Mutating a minibinder against FliN

The target is the flagellar motor switch protein FliN.

Target sequence: MDAMMGTRRDDGAGYNIDSMLNVGLNVQIVLGQTRMPISQLLKLSRGSVIELDKKIGEPVDIVINDRLVARGDLVKLDEDRIGVSLIEIVKDYVSEK

Starting binder sequence: GTDEALKEVEFVFPVASTIGPPDDGGPGPVVVLTPIPIEVVSRSPRLRRRYERIARRTRRAYRRARSARAARRVQRRFRRDVRRAVRQ

Co-folded model of the target and the binder:
């Protein structure tokens, strides 16, 4: 199960490259926020509607591993699919690590 | 005597979609909405602290989740922990 990524093996850190790759990317598209009392939280079920603090057309956040990397608009694509049209890419995101 | 927490404690959630592999082996990536508490609001400092502890544990677990299935398990545990705390 040890896949190799050859670009970083000479740093001498002794890391198992598979372990670094398996840390994974947690990609989130943050649509907005909702504020909810516990009584409502415990009653949620399939079909419940949750009101967000945003309107249609306001930008959503793209967050990777808890870091904001971009903002964009939700757009409707063909076949009832949803996409995000990027408006802003956070300039300090330039990859490190 | 838990009616106070039911009405006096609120959670603030970001509502987000996560991108991960399909759970059932179906085609293409699957988008899963898994709200995670980011803030606890209460006029009672004692209640706020109690439920903030649950929220922080949940956020930490969610950051480590590597799949949509794992993220859903974190949310189910969060709801269970809250339900248990309300009963105590």
């Amino acid at each position: 199960m040890d896949a190799m990524m050859g670009t970083r093996r000479d740093d001498g850190a002794g890391y198992n490259i598979d372990s670094m790759l398996n840390v994974g990317l947690n990609v989130q598209i943050v649509l907005g926020q909702t504020r909810m009392p516990i009584s409502q939280l415990l009653k949620l079920s399939r079909g419940s509607v949750i009101e967000l603090d945003k309107k249609i057309g306001e930008p959503v956040d793209i967050v990777i591993n808890d870091r904001l990397v971009a903002r964009g608009d939700l757009v409707k694509l063909d076949e009832d699919r949803i996409g995000v049209s990027l408006i802003e890419i956070v300039k300090d995101y330039v990859s490190e690590k | 005597g838990t009616d106070e927490a039911l009405k006096e404690v609120e959670f603030v959630f970001p509502v987000a979609s996560t991108i991960g592999p399909p759970d059932d082996g179906g085609p293409g990536p699957v988008v899963v909405l898994t709200p995670i508490p980011i803030e606890v609001v209460s006029r009672s400092p004692r209640l706020r602290r109690r439920y903030e502890r649950i929220a922080r544990r949940t956020r930490r677990a969610y950051r480590r989740a590597r799949s949509a299935r794992a993220a859903r398990r974190v949310q189910r545990r969060f709801r269970r922990d809250v339900r248990r705390a309300v009963r105590q």

Everything said here about binding, structures and outcomes alike, comes from computational prediction rather than measurement.

Problem: The first step mutates binder tyrosine 51 to glutamate. In the second helix, Tyr51 rests against target Ile38. What happens with a charged side chain there?

Solution: The variant is predicted to bind far more weakly, and the starting design stays. No reliable bound structure emerges, so the new contacts are unknown. Glutamate is probably a poor substitute for an aromatic ring covering a nonpolar isoleucine.

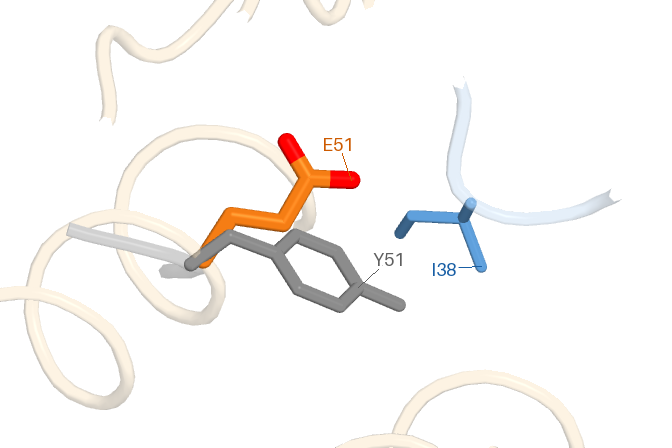
Tyrosine 51 to glutamate near target Ile38, overlaid on the earlier pose, with the old side chain gray, the new one orange and target residues blue. Only one of the repeated predictions is pictured each time, with dashes for its possible hydrogen bonds; the description keeps to bonds found in a majority of the models.

Problem: Binder phenylalanine 11 goes to lysine, phenylalanine 13 to valine and isoleucine 38 to valine. Both phenylalanines, in the first strand, form backbone hydrogen bonds with the target. Phe11 lies against target Ile38 and Leu41, and Phe13 against Thr34, Met36 and Leu41. The binder's own Ile38, in the second strand, grazes target Gln33. How does the combination fare?

Solution: It is predicted to be strongly deleterious and is dropped. The binder cannot be placed with confidence. Losing two rings from a hydrophobic patch is a plausible cause, though no mutation is tested alone.

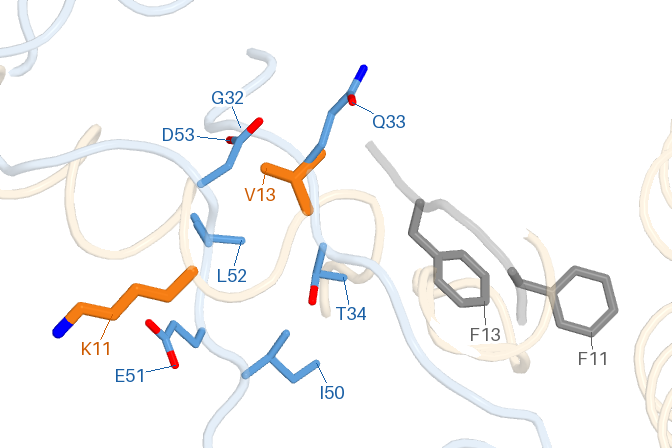
Phenylalanine 13 to valine and phenylalanine 11 to lysine, overlaid on the earlier pose, with target residues including Gln33, Thr34 and Leu52.

Problem: Binder Pro14, in the first strand, only brushes target Val30, Gly32 and Gln33. What comes of mutating proline 14 to aspartate?

Solution: The design is predicted to bind more tightly, and Asp14 is carried forward. It contacts target Val30 and hydrogen bonds to Gln33, while binder Arg79 gains a hydrogen bond to the backbone of target Leu41. The polar contact may help, as may removing a proline, which fits poorly in most strands.

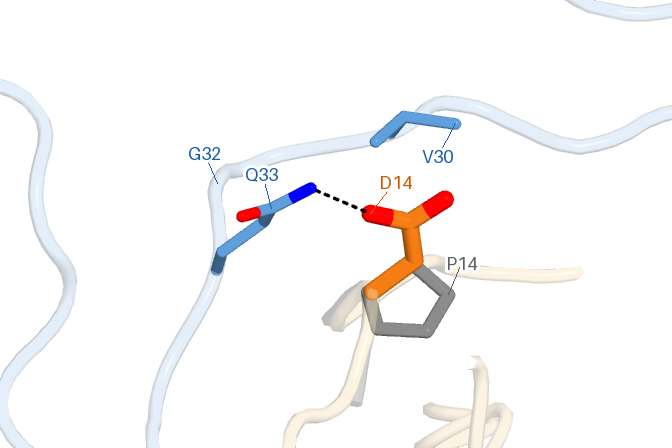
Proline 14 to aspartate, with target Val30, Gly32 and Gln33.

Problem: This step changes binder phenylalanine 78 to isoleucine in the third helix, where the ring leans on target Leu41. Does the swap matter?

Solution: The mutation is predicted to be neutral, so Phe78 stays. Ile78 has no lasting target contact, and binder Leu6 and Arg79 each lose a hydrogen bond. Binder Arg79 and Val82 settle against target Leu41 and Leu42 respectively, which may compensate.

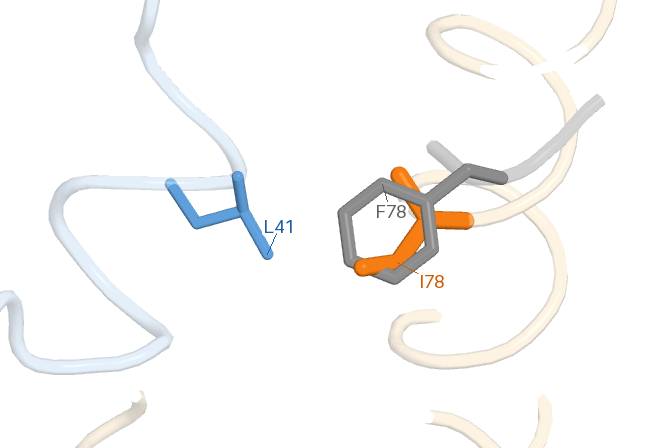
Phenylalanine 78 to isoleucine, with target Leu41.

Problem: Binder valine 9 goes to methionine, proline 29 to tyrosine and tyrosine 51 to valine. Loop residue Val9 and helical Tyr51 both contact target Ile38, with Val9 also bonding to its backbone. Pro29, in another loop, has no steady partner. What is the effect?

Solution: Much weaker binding is predicted, with no dependable bound arrangement, and the mutations are discarded. Since glutamate at position 51 is also unfavorable, losing Tyr51 is a reasonable suspect, but the other changes may contribute.

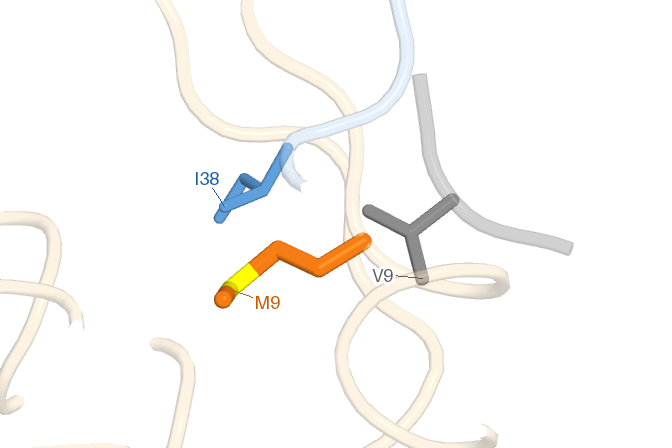
Valine 9 to methionine, with target Ile38.

Problem: Binder Ser17, in the first strand, pairs through its backbone with target Ile29. What follows from mutating serine 17 to leucine?

Solution: This is predicted to be beneficial, and Leu17 joins the best design so far. The backbone bond remains, the leucine reaches target Leu31, and binder Thr18 now meets target Gln28. The gain probably comes from adding hydrophobic contact to an existing strand pairing.

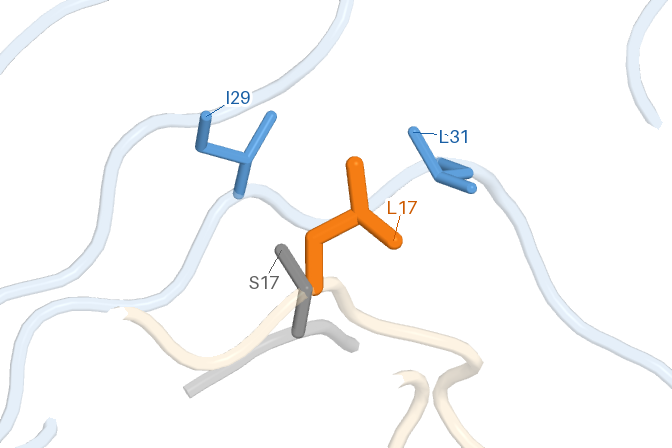
Serine 17 to leucine, with target Ile29 and Leu31.

Problem: Binder alanine 16 goes to arginine, glycine 20 to tyrosine and arginine 66 to lysine. In the first strand, Ala16 touches target Val30 and Gly20 has no stable contact, while loop residue Arg66 skims target Val23 and Gly24. How does this variant compare?

Solution: It is predicted to bind more tightly, and all three mutations are kept. Arg16 hydrogen bonds to target Gln28 and lies along Gln28 and Val30. Tyr20 grazes target Leu21, and Lys66 has no steady partner. Binder Ile19 gains contact with target Ile17, and binder Pro21 and Pro29 with target Leu21. Meanwhile, binder Asp14 loosens from target Val30 and Gln33, and binder Arg63 from target Asp66. Wider hydrophobic coverage may explain the benefit, but no single mutation can take the credit.

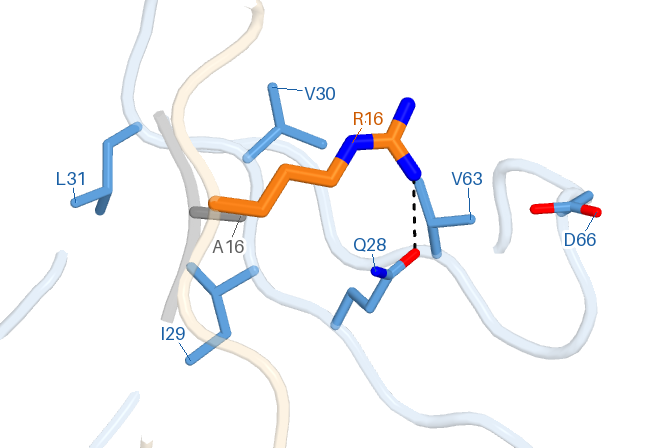
Alanine 16 to arginine, with target residues including Gln28, Val30 and Asp66.

Problem: Binder glutamate 10 goes to alanine, arginine 63 to proline and arginine 83 to methionine. Glu10, in the first strand, forms a salt bridge with target Arg35 and also contacts Met36 and Pro37. The two helical arginines lightly touch target Asp66 and Leu42, respectively. What does removing these charges do?

Solution: Predicted binding is about the same, and the set is not adopted. Ala10 keeps only faint contact and Pro63 none that lasts. Met83 rests on target Leu42 and binder Phe13 on target Met36, so gains may offset losses.

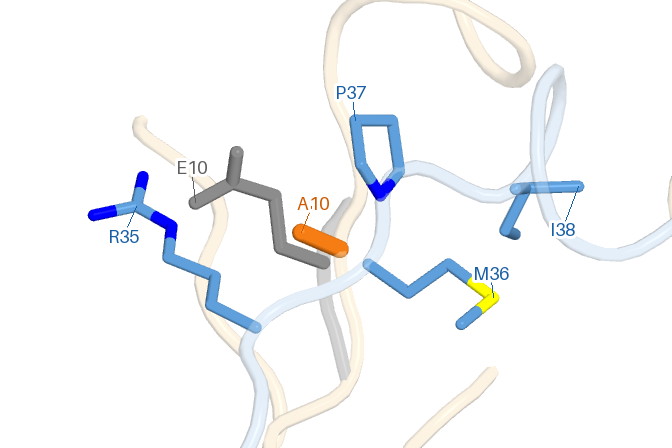
Glutamate 10 to alanine, with target Arg35, Met36, Pro37 and Ile38.

Problem: In the best design so far, binder Asp14 only grazes target Val30, Gly32 and Gln33. What happens on changing aspartate 14 to alanine?

Solution: The variant is predicted to bind more weakly, so Asp14 remains. Ala14 brushes target Gly32 and Gln33, and binder Ile19 loses target Ile17. The local contacts do not explain the drop well, but it suggests that aspartate offers more than the absence of proline.

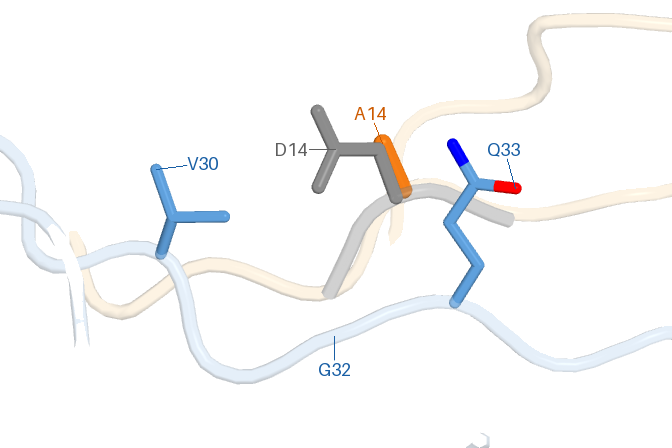
Aspartate 14 to alanine, with target Val30, Gly32 and Gln33.

Problem: Binder Arg16 lies across target Gln28 and Val30, hydrogen bonding to the glutamine. How does mutating arginine 16 to tyrosine turn out?

Solution: The prediction is neutral, and Arg16 is retained. Tyr16 covers the same residues without the hydrogen bond, while binder Asp14 regains its bond to target Gln33. A large side chain may matter more here than a positive charge.

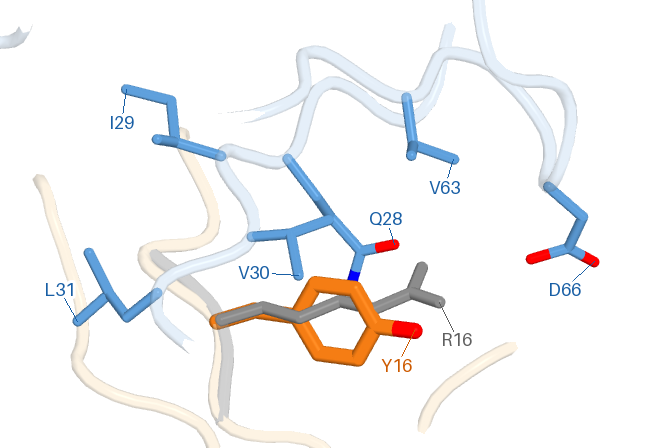
Arginine 16 to tyrosine, with target residues including Gln28, Val30 and Leu31.

Problem: Binder loop residue Pro29 now sits against Ile17 and Leu21 on a target helix. What is the result of changing proline 29 to leucine?

Solution: Binding is predicted to be essentially unchanged, and Pro29 stays. Leu29 keeps only target Ile17, while binder Arg16 gains a salt bridge to target Asp66. The loop seems to tolerate another nonpolar residue.

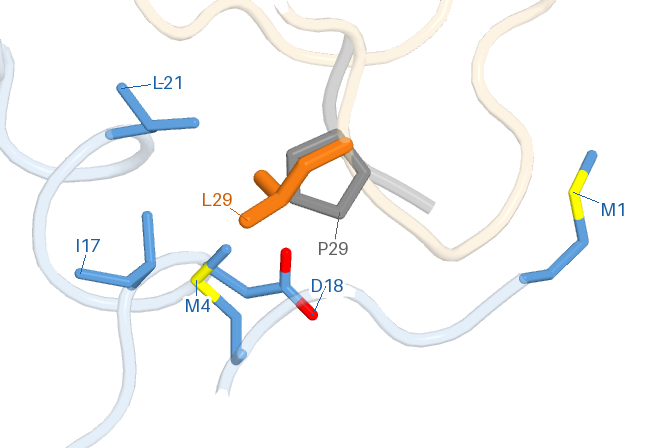
Proline 29 to leucine, with target residues including Ile17, Asp18 and Leu21.

Problem: Binder phenylalanine 11 goes to glutamate, proline 29 to phenylalanine and valine 41 to glutamine. Phe11 contacts target Ile38 and Leu41 and pairs with the Met36 backbone. Pro29 touches target Ile17 and Leu21, and Val41, in the second strand, meets target Arg35. How does the design respond?

Solution: It is predicted to bind far more weakly and is set aside, with no trustworthy complex to inspect. As with lysine earlier, a charge at position 11 would face hydrophobic residues. That is a likely cause, although neither step isolates it.

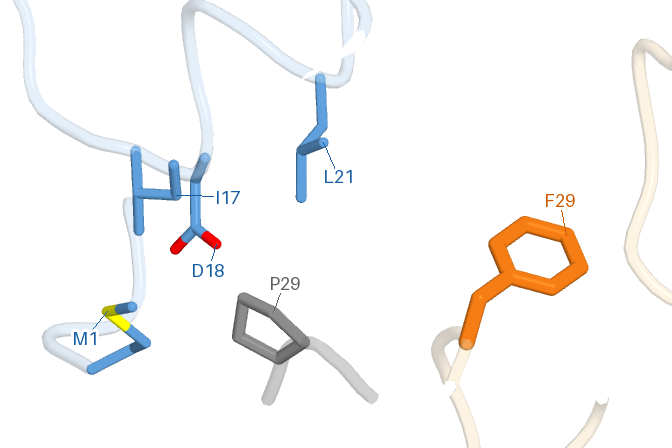
Proline 29 to phenylalanine, overlaid on the earlier pose, with target Met1, Ile17, Asp18 and Leu21.

Problem: Binder Val86, in the third helix, just reaches target Ile38 and Leu42. Does mutating valine 86 to leucine make a difference?

Solution: The mutation is predicted to be neutral and is not kept. The longer side chain sits more fully against target Ile38, but other binder residues already cover that isoleucine, perhaps leaving little to gain.

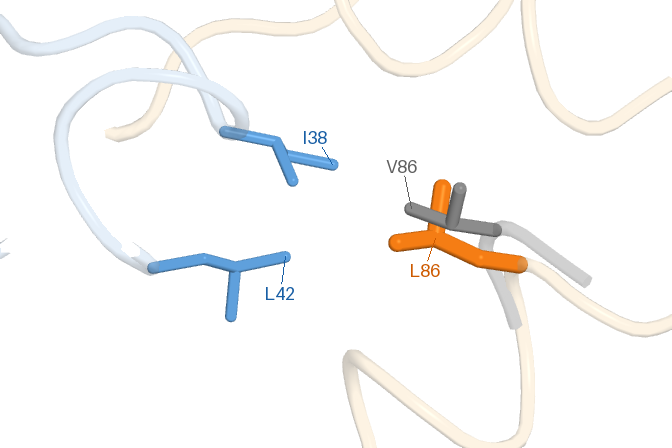
Valine 86 to leucine, with target Ile38 and Leu42.

Problem: From the third helix, binder Arg79 hydrogen bonds to the backbone of target Leu41 and Leu44. What about changing arginine 79 to lysine?

Solution: Predicted binding holds level, and Arg79 stays. Lys79 gives up those bonds and rests on target Leu42 instead, suggesting that they are replaceable.

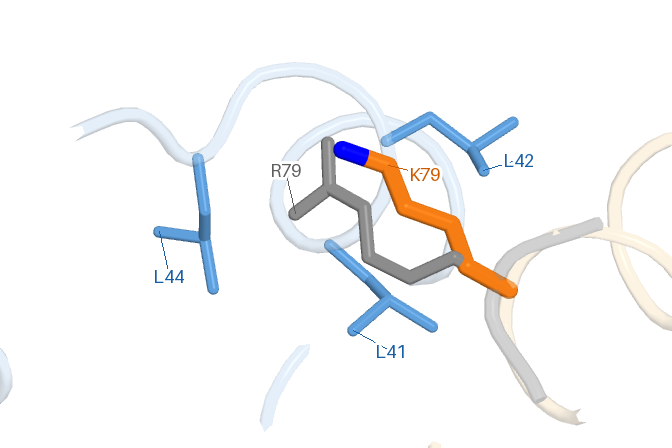
Arginine 79 to lysine, with target Leu41, Leu42 and Leu44.

Problem: This step takes binder glutamate 10 to valine. Glu10 lies along target Arg35, Met36 and Pro37 and pairs its charge with the arginine. How does an uncharged residue do?

Solution: It is predicted to be neutral, leaving Glu10 in place. Val10 touches the same residues without the salt bridge. Together with the earlier alanine variant, this suggests that the charge pair adds little.

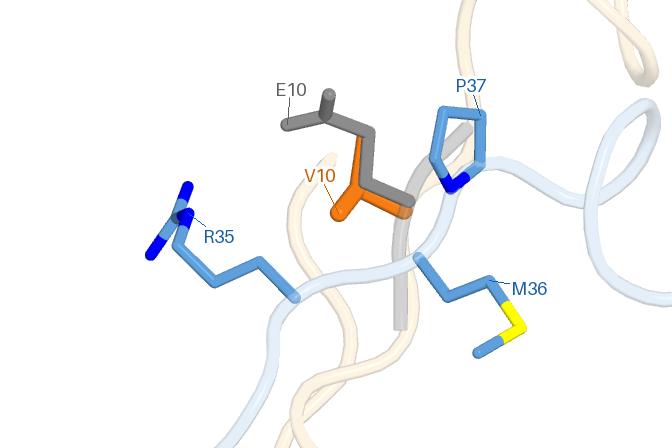
Glutamate 10 to valine, with target Arg35, Met36 and Pro37.

Problem: Binder valine 12 goes to threonine, aspartate 14 to methionine and proline 29 to phenylalanine. Val12, in the first strand, contacts target Arg35. Asp14 skims target Val30, Gly32 and Gln33, and Pro29 rests on target Ile17 and Leu21. What is the net effect?

Solution: The combination is predicted to be deleterious and is not adopted. Thr12 hydrogen bonds to target Arg35, whose salt bridge shifts from binder Glu10 to Glu39. Met14 contacts target Val30 and Gln33, and Phe29 keeps only target Ile17. Losing Asp14 may be responsible, given the alanine result, but the effects cannot be separated.

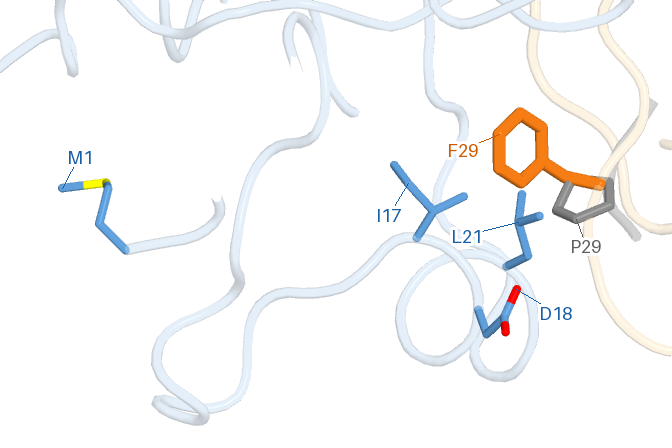
Proline 29 to phenylalanine, with target Met1, Ile17, Asp18 and Leu21.

The best design overall carries proline 14 to aspartate, alanine 16 to arginine, serine 17 to leucine, glycine 20 to tyrosine and arginine 66 to lysine. It is predicted to bind far more tightly than the start, with a confidently modelled interface.

Final binder sequence: GTDEALKEVEFVFDVRLTIYPPDDGGPGPVVVLTPIPIEVVSRSPRLRRRYERIARRTRRAYRRAKSARAARRVQRRFRRDVRRAVRQ

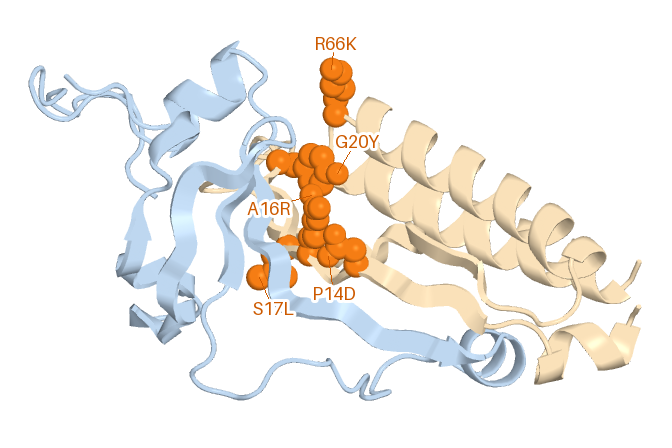
The whole final complex, with the target pale blue, the binder pale orange and side chains that differ from the start as orange spheres.

The predictions favor a binder whose first strand pairs with the target backbone from Val27 to Met36, with hydrophobic cover at both ends. At one end, binder Phe11, Phe13, Tyr51 and Val82 surround target Ile38 and Leu41. At the other, binder Ile19, Pro21 and Pro29 cover target Ile17 and Leu21. In between, the favored binder residues are aspartate at 14, leucine at 17 against target Leu31, and probably a large side chain at 16 over target Gln28 and Val30.

Binder positions 10, 29, 78, 79 and 86 accept the single substitutions tried with little predicted change. The changes to avoid are replacing Asp14 and, above all, trading the aromatic residues at 11, 13 and 51 for charged or small ones, although only position 51 of those three is tested alone.